# Varying a nanobody against the bacterial protein FixU

Target sequence, FixU: MKAMIRRSGVGLSIYMSKKDVEEPVVAVENEDLWGGFILVRNGWLLGLPDLPQGTRLPITVEAMKQPDQD

Starting nanobody (VHH): EVQLVESGGGLVQPGRSLTLSCAASGFTFSDYSMTWYRQAPGKQRELVAFINDDLALIADSVKGRFTISRDNAKNSIYLQMNSLRPEDTALYYCAATKDPTDVGESSIKYWGQGTQVTVSS

Modelled complex:
């Protein structure tokens, strides 16, 4: 899924422009984000692409979520 | 019959530690991801920790103080809570889901009844 990762307020958030929804990130596997999972407040566990350390935010990426179907 | 039974809650002073346990029965434990949720008075229930066979995550709000572990032989998960603070006061729930990518409340298949943790002087 396409998602923008950005700093919002005191933490990270993920913005999904297709749904016009922004949710805070509540846990990260990697402190540098890339190549690891993040947990979104709505319960989604998303895999991030393996980008270089120091990649600047905000950035839109393809985050891996197992689709429900259809 | 599926059951998730939490234990280990209690009243403790700030700065102390507690270990919560959740014992599961009635389903194939290794097929499920497990979570800890908590709900403080007047607040929405929030995810605290997640664990499956490959990955353990702790919510940023308690990172560095809480850890989660899993023992498939005992069909159990554990939440080690160190340096407890009054704001950790809540009812703590164990939860199970088969969905490896959505651990939100709507995806939870089984809930425990909760164990109360109260942190007060």
């Amino acid at each position: 899924m396409k998602a923008m990762i950005r700093r919002s307020g005191v933490g990270l958030s993920i913005y999904m422009s297709k749904k016009d929804v922004e949710e805070p990130v509540v846990a990260v596997e990697n402190e540098d984000l890339w190549g690891g999972f993040i947990l979104v407040r709505n319960g989604w566990l998303l895999g991030l692409p393996d980008l270089p350390q120091g990649t600047r935010l905000p950035i839109t990426v393809e985050a891996m979520k197992q689709p429900d179907q259809d | 019959e599926v059951q998730l039974v939490e234990s280990g809650g209690g009243l403790v002073q700030p700065g102390r530690s507690l270990t919560l346990s959740c014992a599961a029965s009635g389903f194939t434990f290794s097929d499920y991801s497990m979570t800890w949720y908590r709900q403080a008075p007047g607040k929405q229930r929030e995810l605290v920790a997640f664990i499956n066979d490959d990955l353990a995550l702790i919510a940023d709000s308690v990172k560095g103080r809480f850890t989660i572990s899993r023992d498939n032989a005992k069909n159990s998960i554990y939440l080690q809570m160190n340096s407890l603070r009054p704001e950790d006061t809540a009812l703590y729930y164990c939860a199970a889901t088969k969905d490896p990518t959505d651990v939100g409340e709507s995806s939870i298949k089984y809930w425990g009844q909760g164990t109360q943790v109260t942190v007060s002087s």

Residues were numbered sequentially along each chain, without an antibody numbering scheme. Every structure and binding outcome here came from computation rather than experiment.

The site on FixU combined hydrophobic strand residues (V26, F37, L39, W44, L45) with polar loop residues such as E29, E31, K65 and Q66. In the nanobody's CDR2, F50 lay against target L45, L55 against target E29, F37 and L45, and L57 against target E29. In CDR3, T101 and V103 made backbone-to-backbone hydrogen bonds with target L45 and G43, respectively, while D102 rested on target W44. The framework also took part: L47 met target L39, D60 paired its backbone with target V26, and K63 formed a salt bridge with target E31.

## Trial 1: L57K/G104H

L57K/G104H came out far behind the starting design in the prediction. Binder L57 had rested against target E29, while G104 in CDR3 had only grazed target N42 and G43. Lysine beside a glutamate might have looked attractive, but the variant could not be placed reliably, leaving no evidence of a salt bridge.

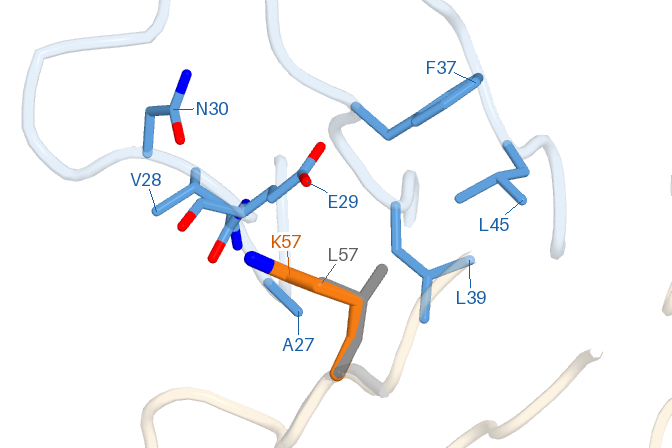
L57K laid onto the earlier design's pose, with the old side chain gray, the new one orange and target residues, including E29, F37 and L39, blue. The close-ups each come from a single predicted structure, whose polar contacts are dashed; a bond that most other predictions lack is treated as absent in the text.

## Trial 2: L57M/D102T/K109D

L57M/D102T/K109D was a poorer predicted binder than the start. Binder L57 and D102 had contacted target E29 and W44, respectively, whereas K109 in CDR3 had no consistent partner. Although methionine kept position 57 hydrophobic, no dependable binding arrangement emerged, and no single replacement could be blamed.

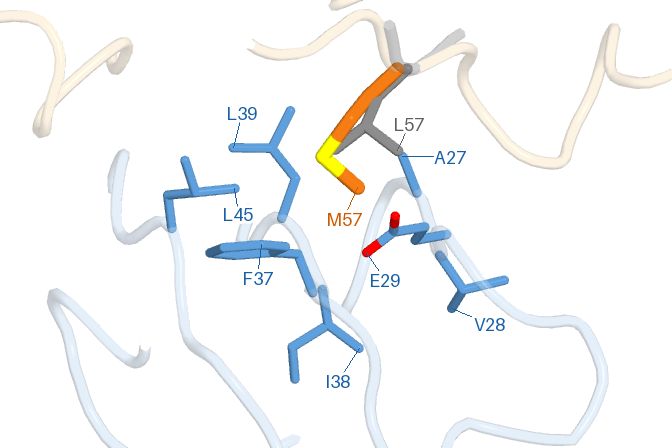
L57M beside target E29, F37, L39 and L45.

## Trial 3: F50I/L57Y/D102T

With F50I/L57Y/D102T, the nanobody ranked far worse than the start. The replacements removed an aromatic ring from target L45, introduced one where leucine had met target E29, and took away the charge beside target W44. Reshaping so much of the contact surface may have spoiled the fit, but the modelled complex was too uncertain to show how.

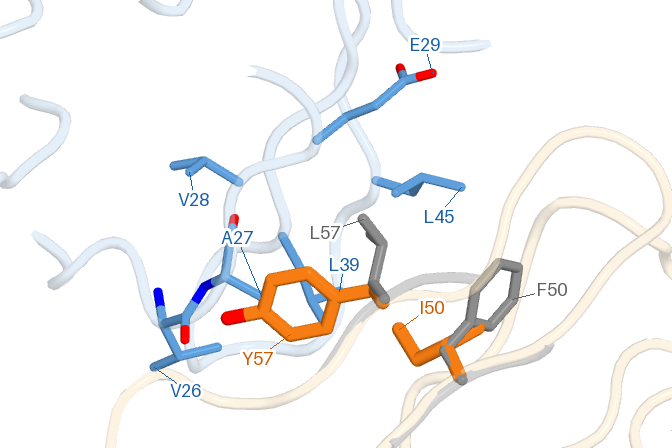
L57Y and F50I overlaid on the earlier design's pose, near target E29, L39 and L45.

## Trial 4: A59V/D99N

A59V/D99N came out far ahead in the prediction and became the running best. In CDR2, A59 had just brushed target V26 and A27; the larger valine settled against V26. Binder position 99, in CDR3, had no stable contact before or after, and binder L55 lost its contact with target L45. The added packing or the removal of a negative charge against an acidic target might have helped, but the trial did not separate them.

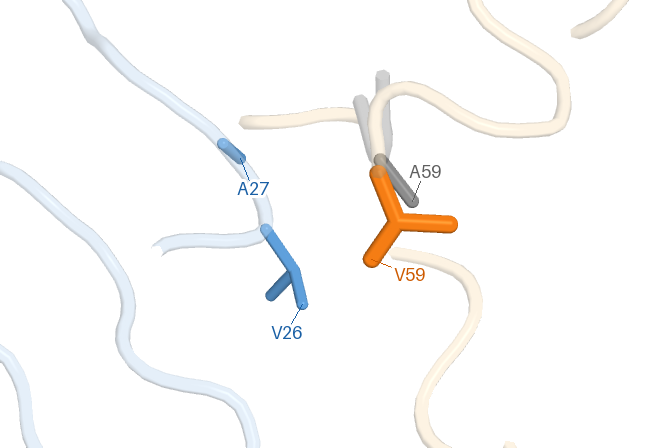
A59V next to target V26 and A27.

## Trial 5: L57T/G104L

By the model, L57T/G104L was far less likely to bind than the running best. It put a shorter, polar side chain where binder L57 had met target E29, and a bulky one where binder G104 had skirted target N42 and G43. Lost packing or crowding in CDR3 was plausible, though there was no trustworthy complex to inspect.

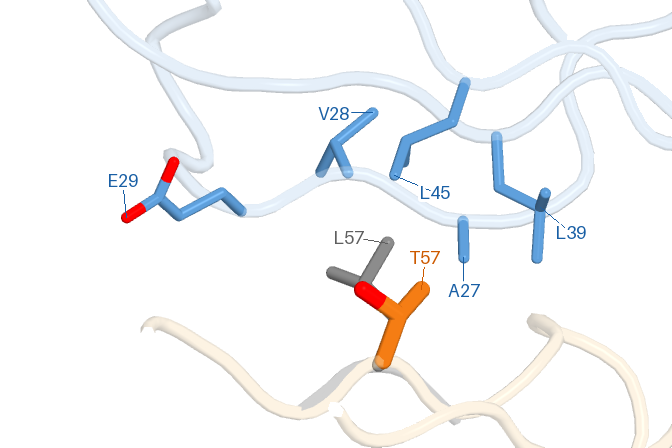
L57T superimposed on the earlier design's pose, with target A27, E29 and L39.

## Trial 6: L57W/I58W

The double replacement L57W/I58W ranked far worse. These CDR2 neighbours had played different parts, with L57 lying on target E29 and I58 scarcely reaching target V26 and A27. The variant found no clear position on FixU, perhaps because adjacent tryptophans were too bulky for this stretch.

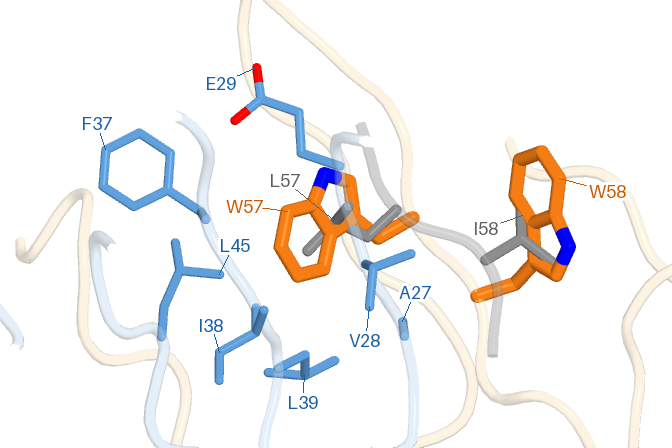
L57W and I58W near target A27, E29, F37 and L39.

## Trial 7: I58D

On its own, I58D came out behind in the prediction. Aspartate stayed as marginal to target V26 and A27 as isoleucine had been, and binder L57 even gained contact with A27, so the contacts did not explain the decline. Isoleucine may have supported the nanobody's own structure in a way a charged residue could not.

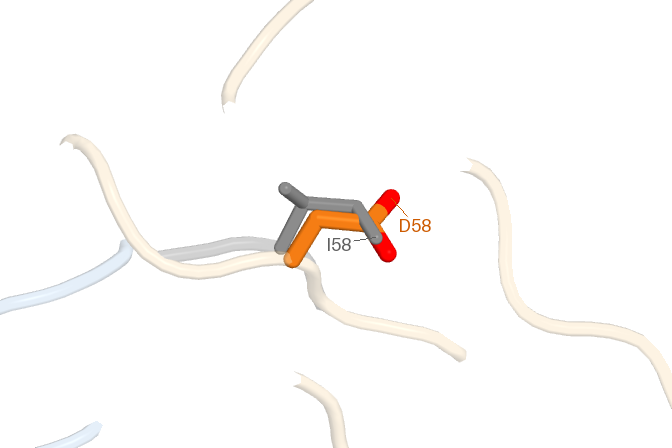
I58D, with no target residue near enough to be drawn.

## Trial 8: G104E

G104E made a poorer predicted binder. Where glycine had hardly met the target, glutamate lay against target G43 and W44 and hydrogen-bonded to W44. Binder D102 gained packing and a salt bridge with target K65, binder T101 lost its contact with that lysine, and binder L55 regained target L45. The richer contacts did not account for the result. One possible cost was the loss of glycine's backbone freedom.

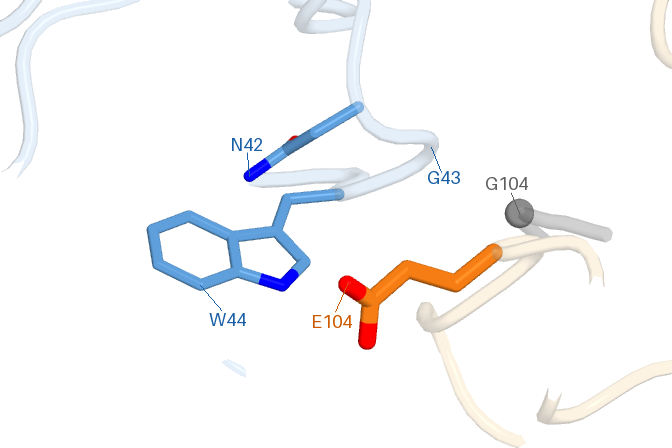
G104E alongside target N42, G43 and W44.

## Trial 9: L57I/D102F/V103N

The prediction put L57I/D102F/V103N far behind the running best. All the replaced residues had been engaged: L57 with target E29, D102 with target W44, and V103 with target G43. Phenylalanine could in principle have stacked on the tryptophan, but the model yielded no reliable complex to support that idea.

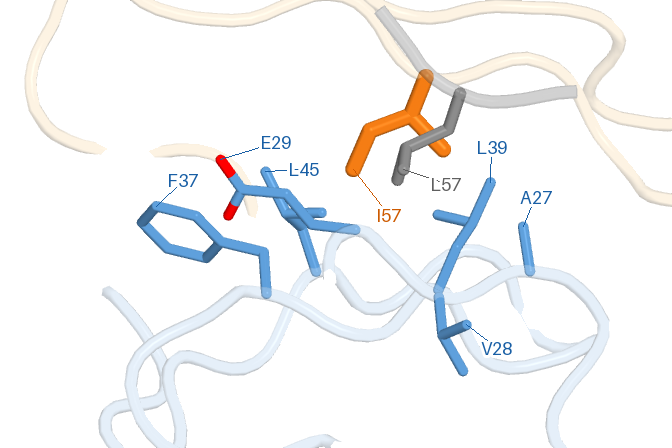
L57I with target E29, F37, L39 and L45.

## Trial 10: N52R/P100R/T101G

N52R/P100R/T101G ranked better and was carried forward along with A59V/D99N. In CDR2, N52 had only skimmed target Q66, whereas the longer arginine hydrogen-bonded to it. In CDR3, R100 lay against target Q66 and Q69, where proline had made only glancing contact with target L45 and Q66.

Binder G101 gave up threonine's packing against target K65 and Q66 but kept the backbone hydrogen bond with target L45, which required no side chain. Longer polar side chains and a more flexible CDR3 may together have suited this polar part of FixU.

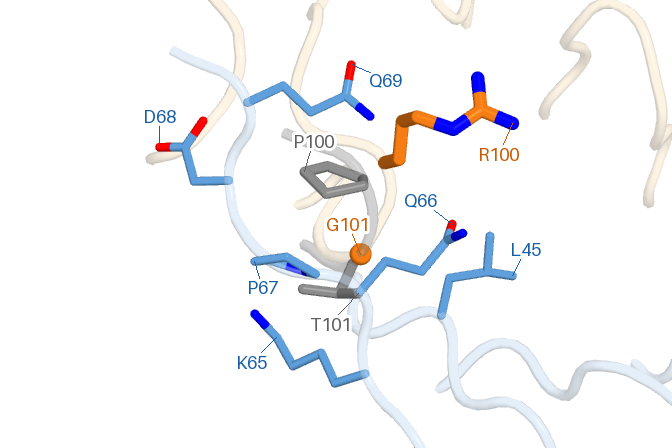
T101G and P100R near target L45, K65, Q66, D68 and Q69.

## Trial 11: L57I/N99P

L57I/N99P was a far poorer predicted binder than the new running best. In that design, binder N99 rested on target D68 and L57 still met target E29. Isoleucine moved a side-chain branch closer to the backbone, while proline restricted the backbone and removed its amide hydrogen. Either could have contributed to the lack of a well-defined complex.

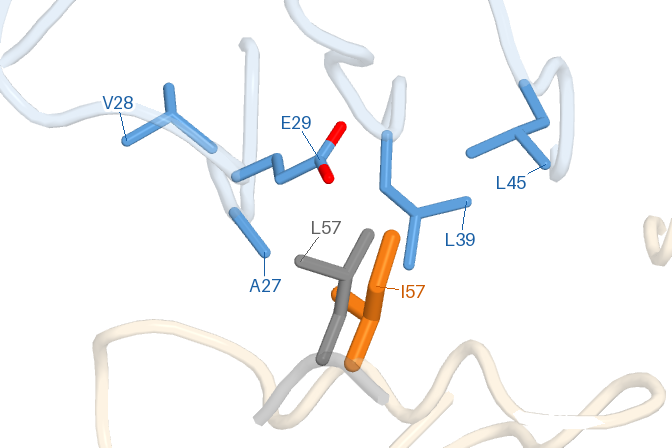
L57I beside target A27, V28 and E29.

## Trial 12: V59Q

By the model, V59Q was more likely to bind, and it joined the running best. Glutamine only brushed target V26 and A27, giving up valine's closer packing, and the gains appeared elsewhere. Binder K63 hydrogen-bonded to the backbone of target V28, while binder R100 bonded to target Q66 and, through its backbone, to target D68. Packing of binder R100 on target Q69 and binder V103 on target G43 was lost. The benefit seemed indirect, possibly a small shift in how the nanobody sat.

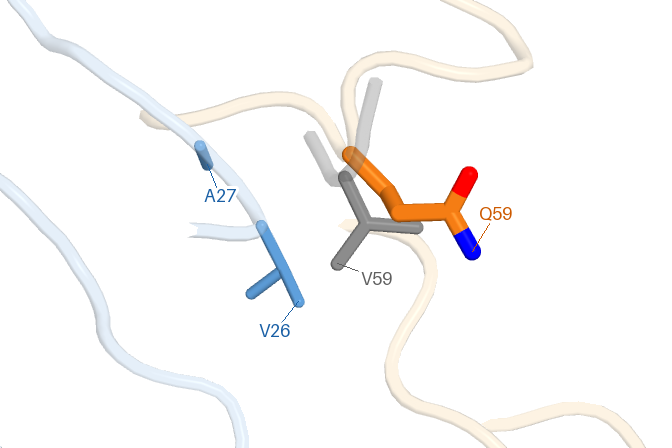
V59Q next to target V26 and A27.

## Trial 13: L55F/D102S/G104K

L55F/D102S/G104K ranked far worse than the running best. Binder L55 had nestled among target E29, F37 and L45. Binder D102 had lain on target W44 with its backbone bonded to target D68, and G104 by now shared a backbone hydrogen bond with target G43. Larger residues at 55 and 104 may have disturbed this close fit, although the variant's placement was too doubtful to tell.

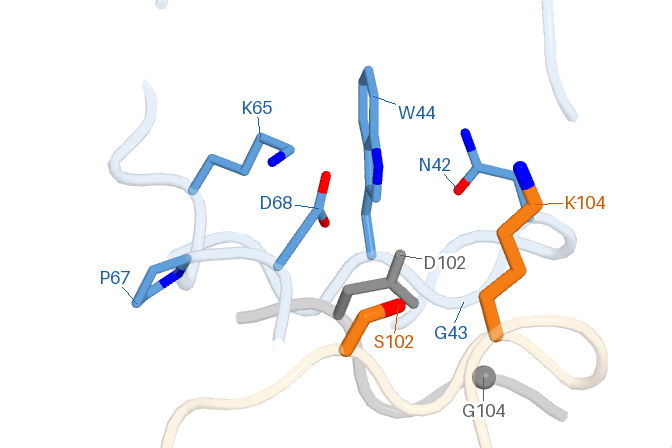
D102S and G104K near target G43, W44, K65 and D68.

## Trial 14: R52F/R100K/G101V

R52F/R100K/G101V fell far behind in the prediction. Phenylalanine could not replace the hydrogen bond from binder R52 to target Q66, and K100, despite keeping the positive charge, lost the bonds to target Q66 and D68. Binder V101 retained the backbone bond with target L45 and leaned on target K65 and Q66, while V103 regained packing on target G43.

However, binder positions 99, 101 and 102 lost their contacts with target D68, and G104 its bond with target G43. The added packing apparently did not compensate for the dismantled polar network.

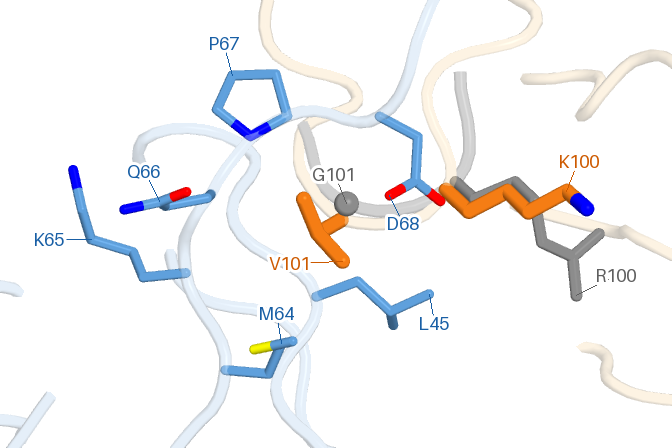
G101V and R100K with target L45, K65, Q66 and D68.

## Trial 15: R52Y/Q59A/R100P

The model rated R52Y/Q59A/R100P far less likely to bind. Both arginines' hydrogen bonds to target Q66 disappeared: Y52 had no lasting partner, and P100 lay on target Q69 instead. Binder A59 remained as peripheral as glutamine. Backbone bonds from binder positions 100 to 102 to target D68 were lost, as was that from G104 to target G43, although V103 packed there again. The resemblance to the previous trial suggested that the arginines helped organize this network.

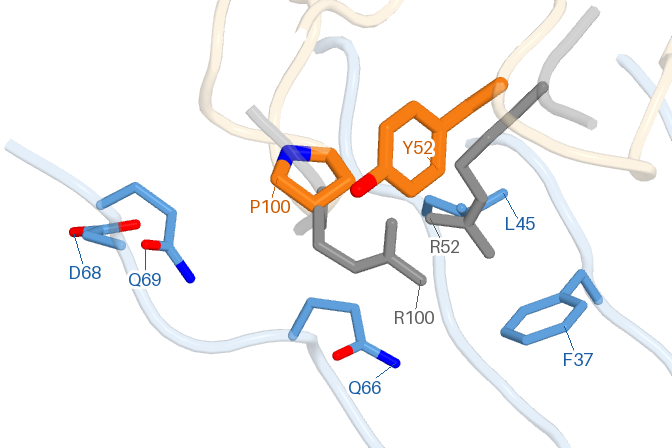
R100P and R52Y near target L45, Q66, D68 and Q69.

## Trial 16: L57F/R100Y/G101I

L57F/R100Y/G101I gave a much poorer predicted binder. Binder L57 had contacted target E29, R100 had bonded to target Q66 and D68, and G101 to target L45 and D68. The bulkier or less polar replacements may have upset both CDR2 and CDR3, but no credible arrangement was available from which to read new contacts.

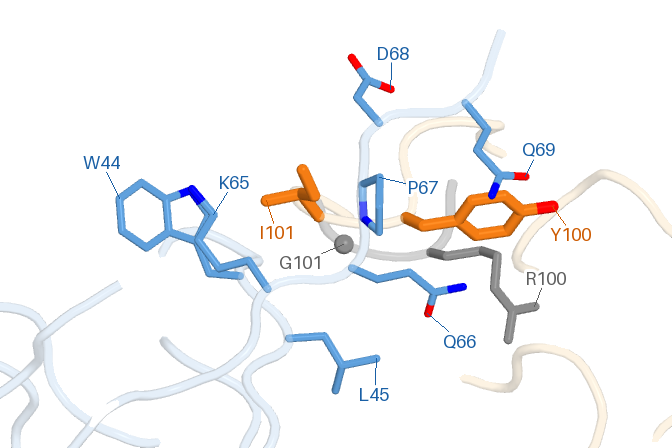
G101I and R100Y beside target W44, L45, Q66 and D68.

## Trial 17: D102S

D102S alone ranked worse. Serine kept the backbone bond to target D68 and added hydrogen bonds to target K65 and D68, but it no longer rested on target W44. That packing, or aspartate's negative charge near target K65, may have been worth more than the new bonds.

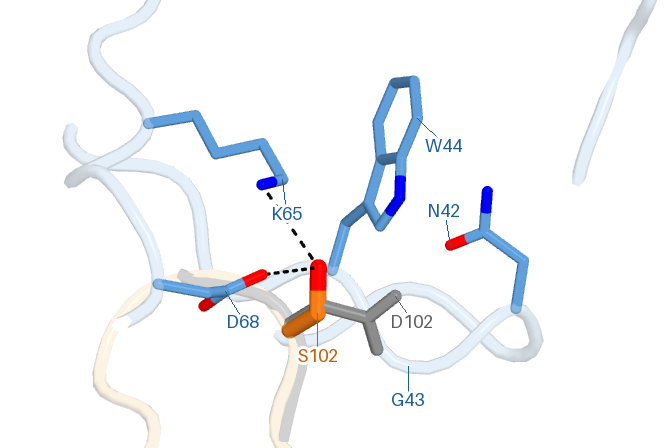
D102S with target W44, K65 and D68.

## The overall best design

The design from trial 12 finished first, ranking far better than the start, with a confidently predicted interface. Relative to the starting nanobody, it carried N52R/A59Q/D99N/P100R/T101G.

Final sequence: EVQLVESGGGLVQPGRSLTLSCAASGFTFSDYSMTWYRQAPGKQRELVAFIRDDLALIQDSVKGRFTISRDNAKNSIYLQMNSLRPEDTALYYCAATKNRGDVGESSIKYWGQGTQVTVSS

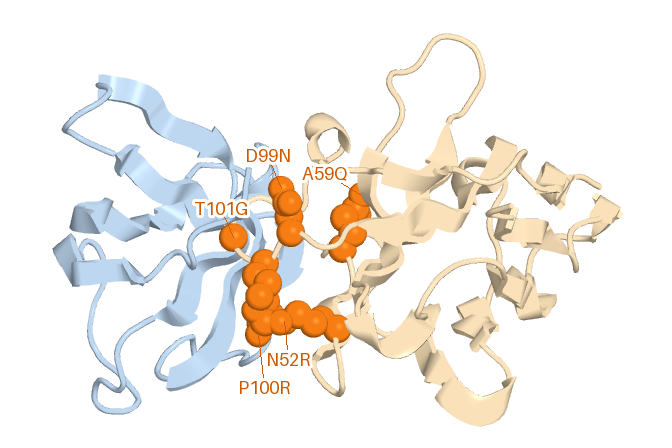
The whole final complex, with FixU pale blue, the nanobody pale orange and the side chains that differ from the start as orange spheres.

## What FixU wanted from a binder

The predictions favored keeping hydrophobic binder residues L47, F50, L55 and L57 against the target's E29, F37, L39 and L45, flanked by the backbone pairing of binder D60 with target V26 and the salt bridge from binder K63 to target E31. Leucine was the safest choice at 57: every variant that replaced it lacked a reliable complex, though each also carried other replacements. At binder position 59, glutamine outranked valine despite making less direct contact.

Around target Q66 and D68, the predictions favored hydrogen bonding. Binder arginines at 52 and 100 reached Q66, while N99 and the backbone of R100, G101 and D102 bonded to D68; these replacements were supported as combinations rather than individually. CDR3 also paired its backbone with target L45 and G43, and did best with glycines at 101 and 104 and aspartate at 102 against target W44.

The predictions argued against aromatic residues at binder position 52, bulk at those glycines and aspartate at 58, though the evidence at 52 and 101 came only from combined replacements. They also argued against adding contacts for their own sake, since G104E and D102S each made new hydrogen bonds and still ranked worse.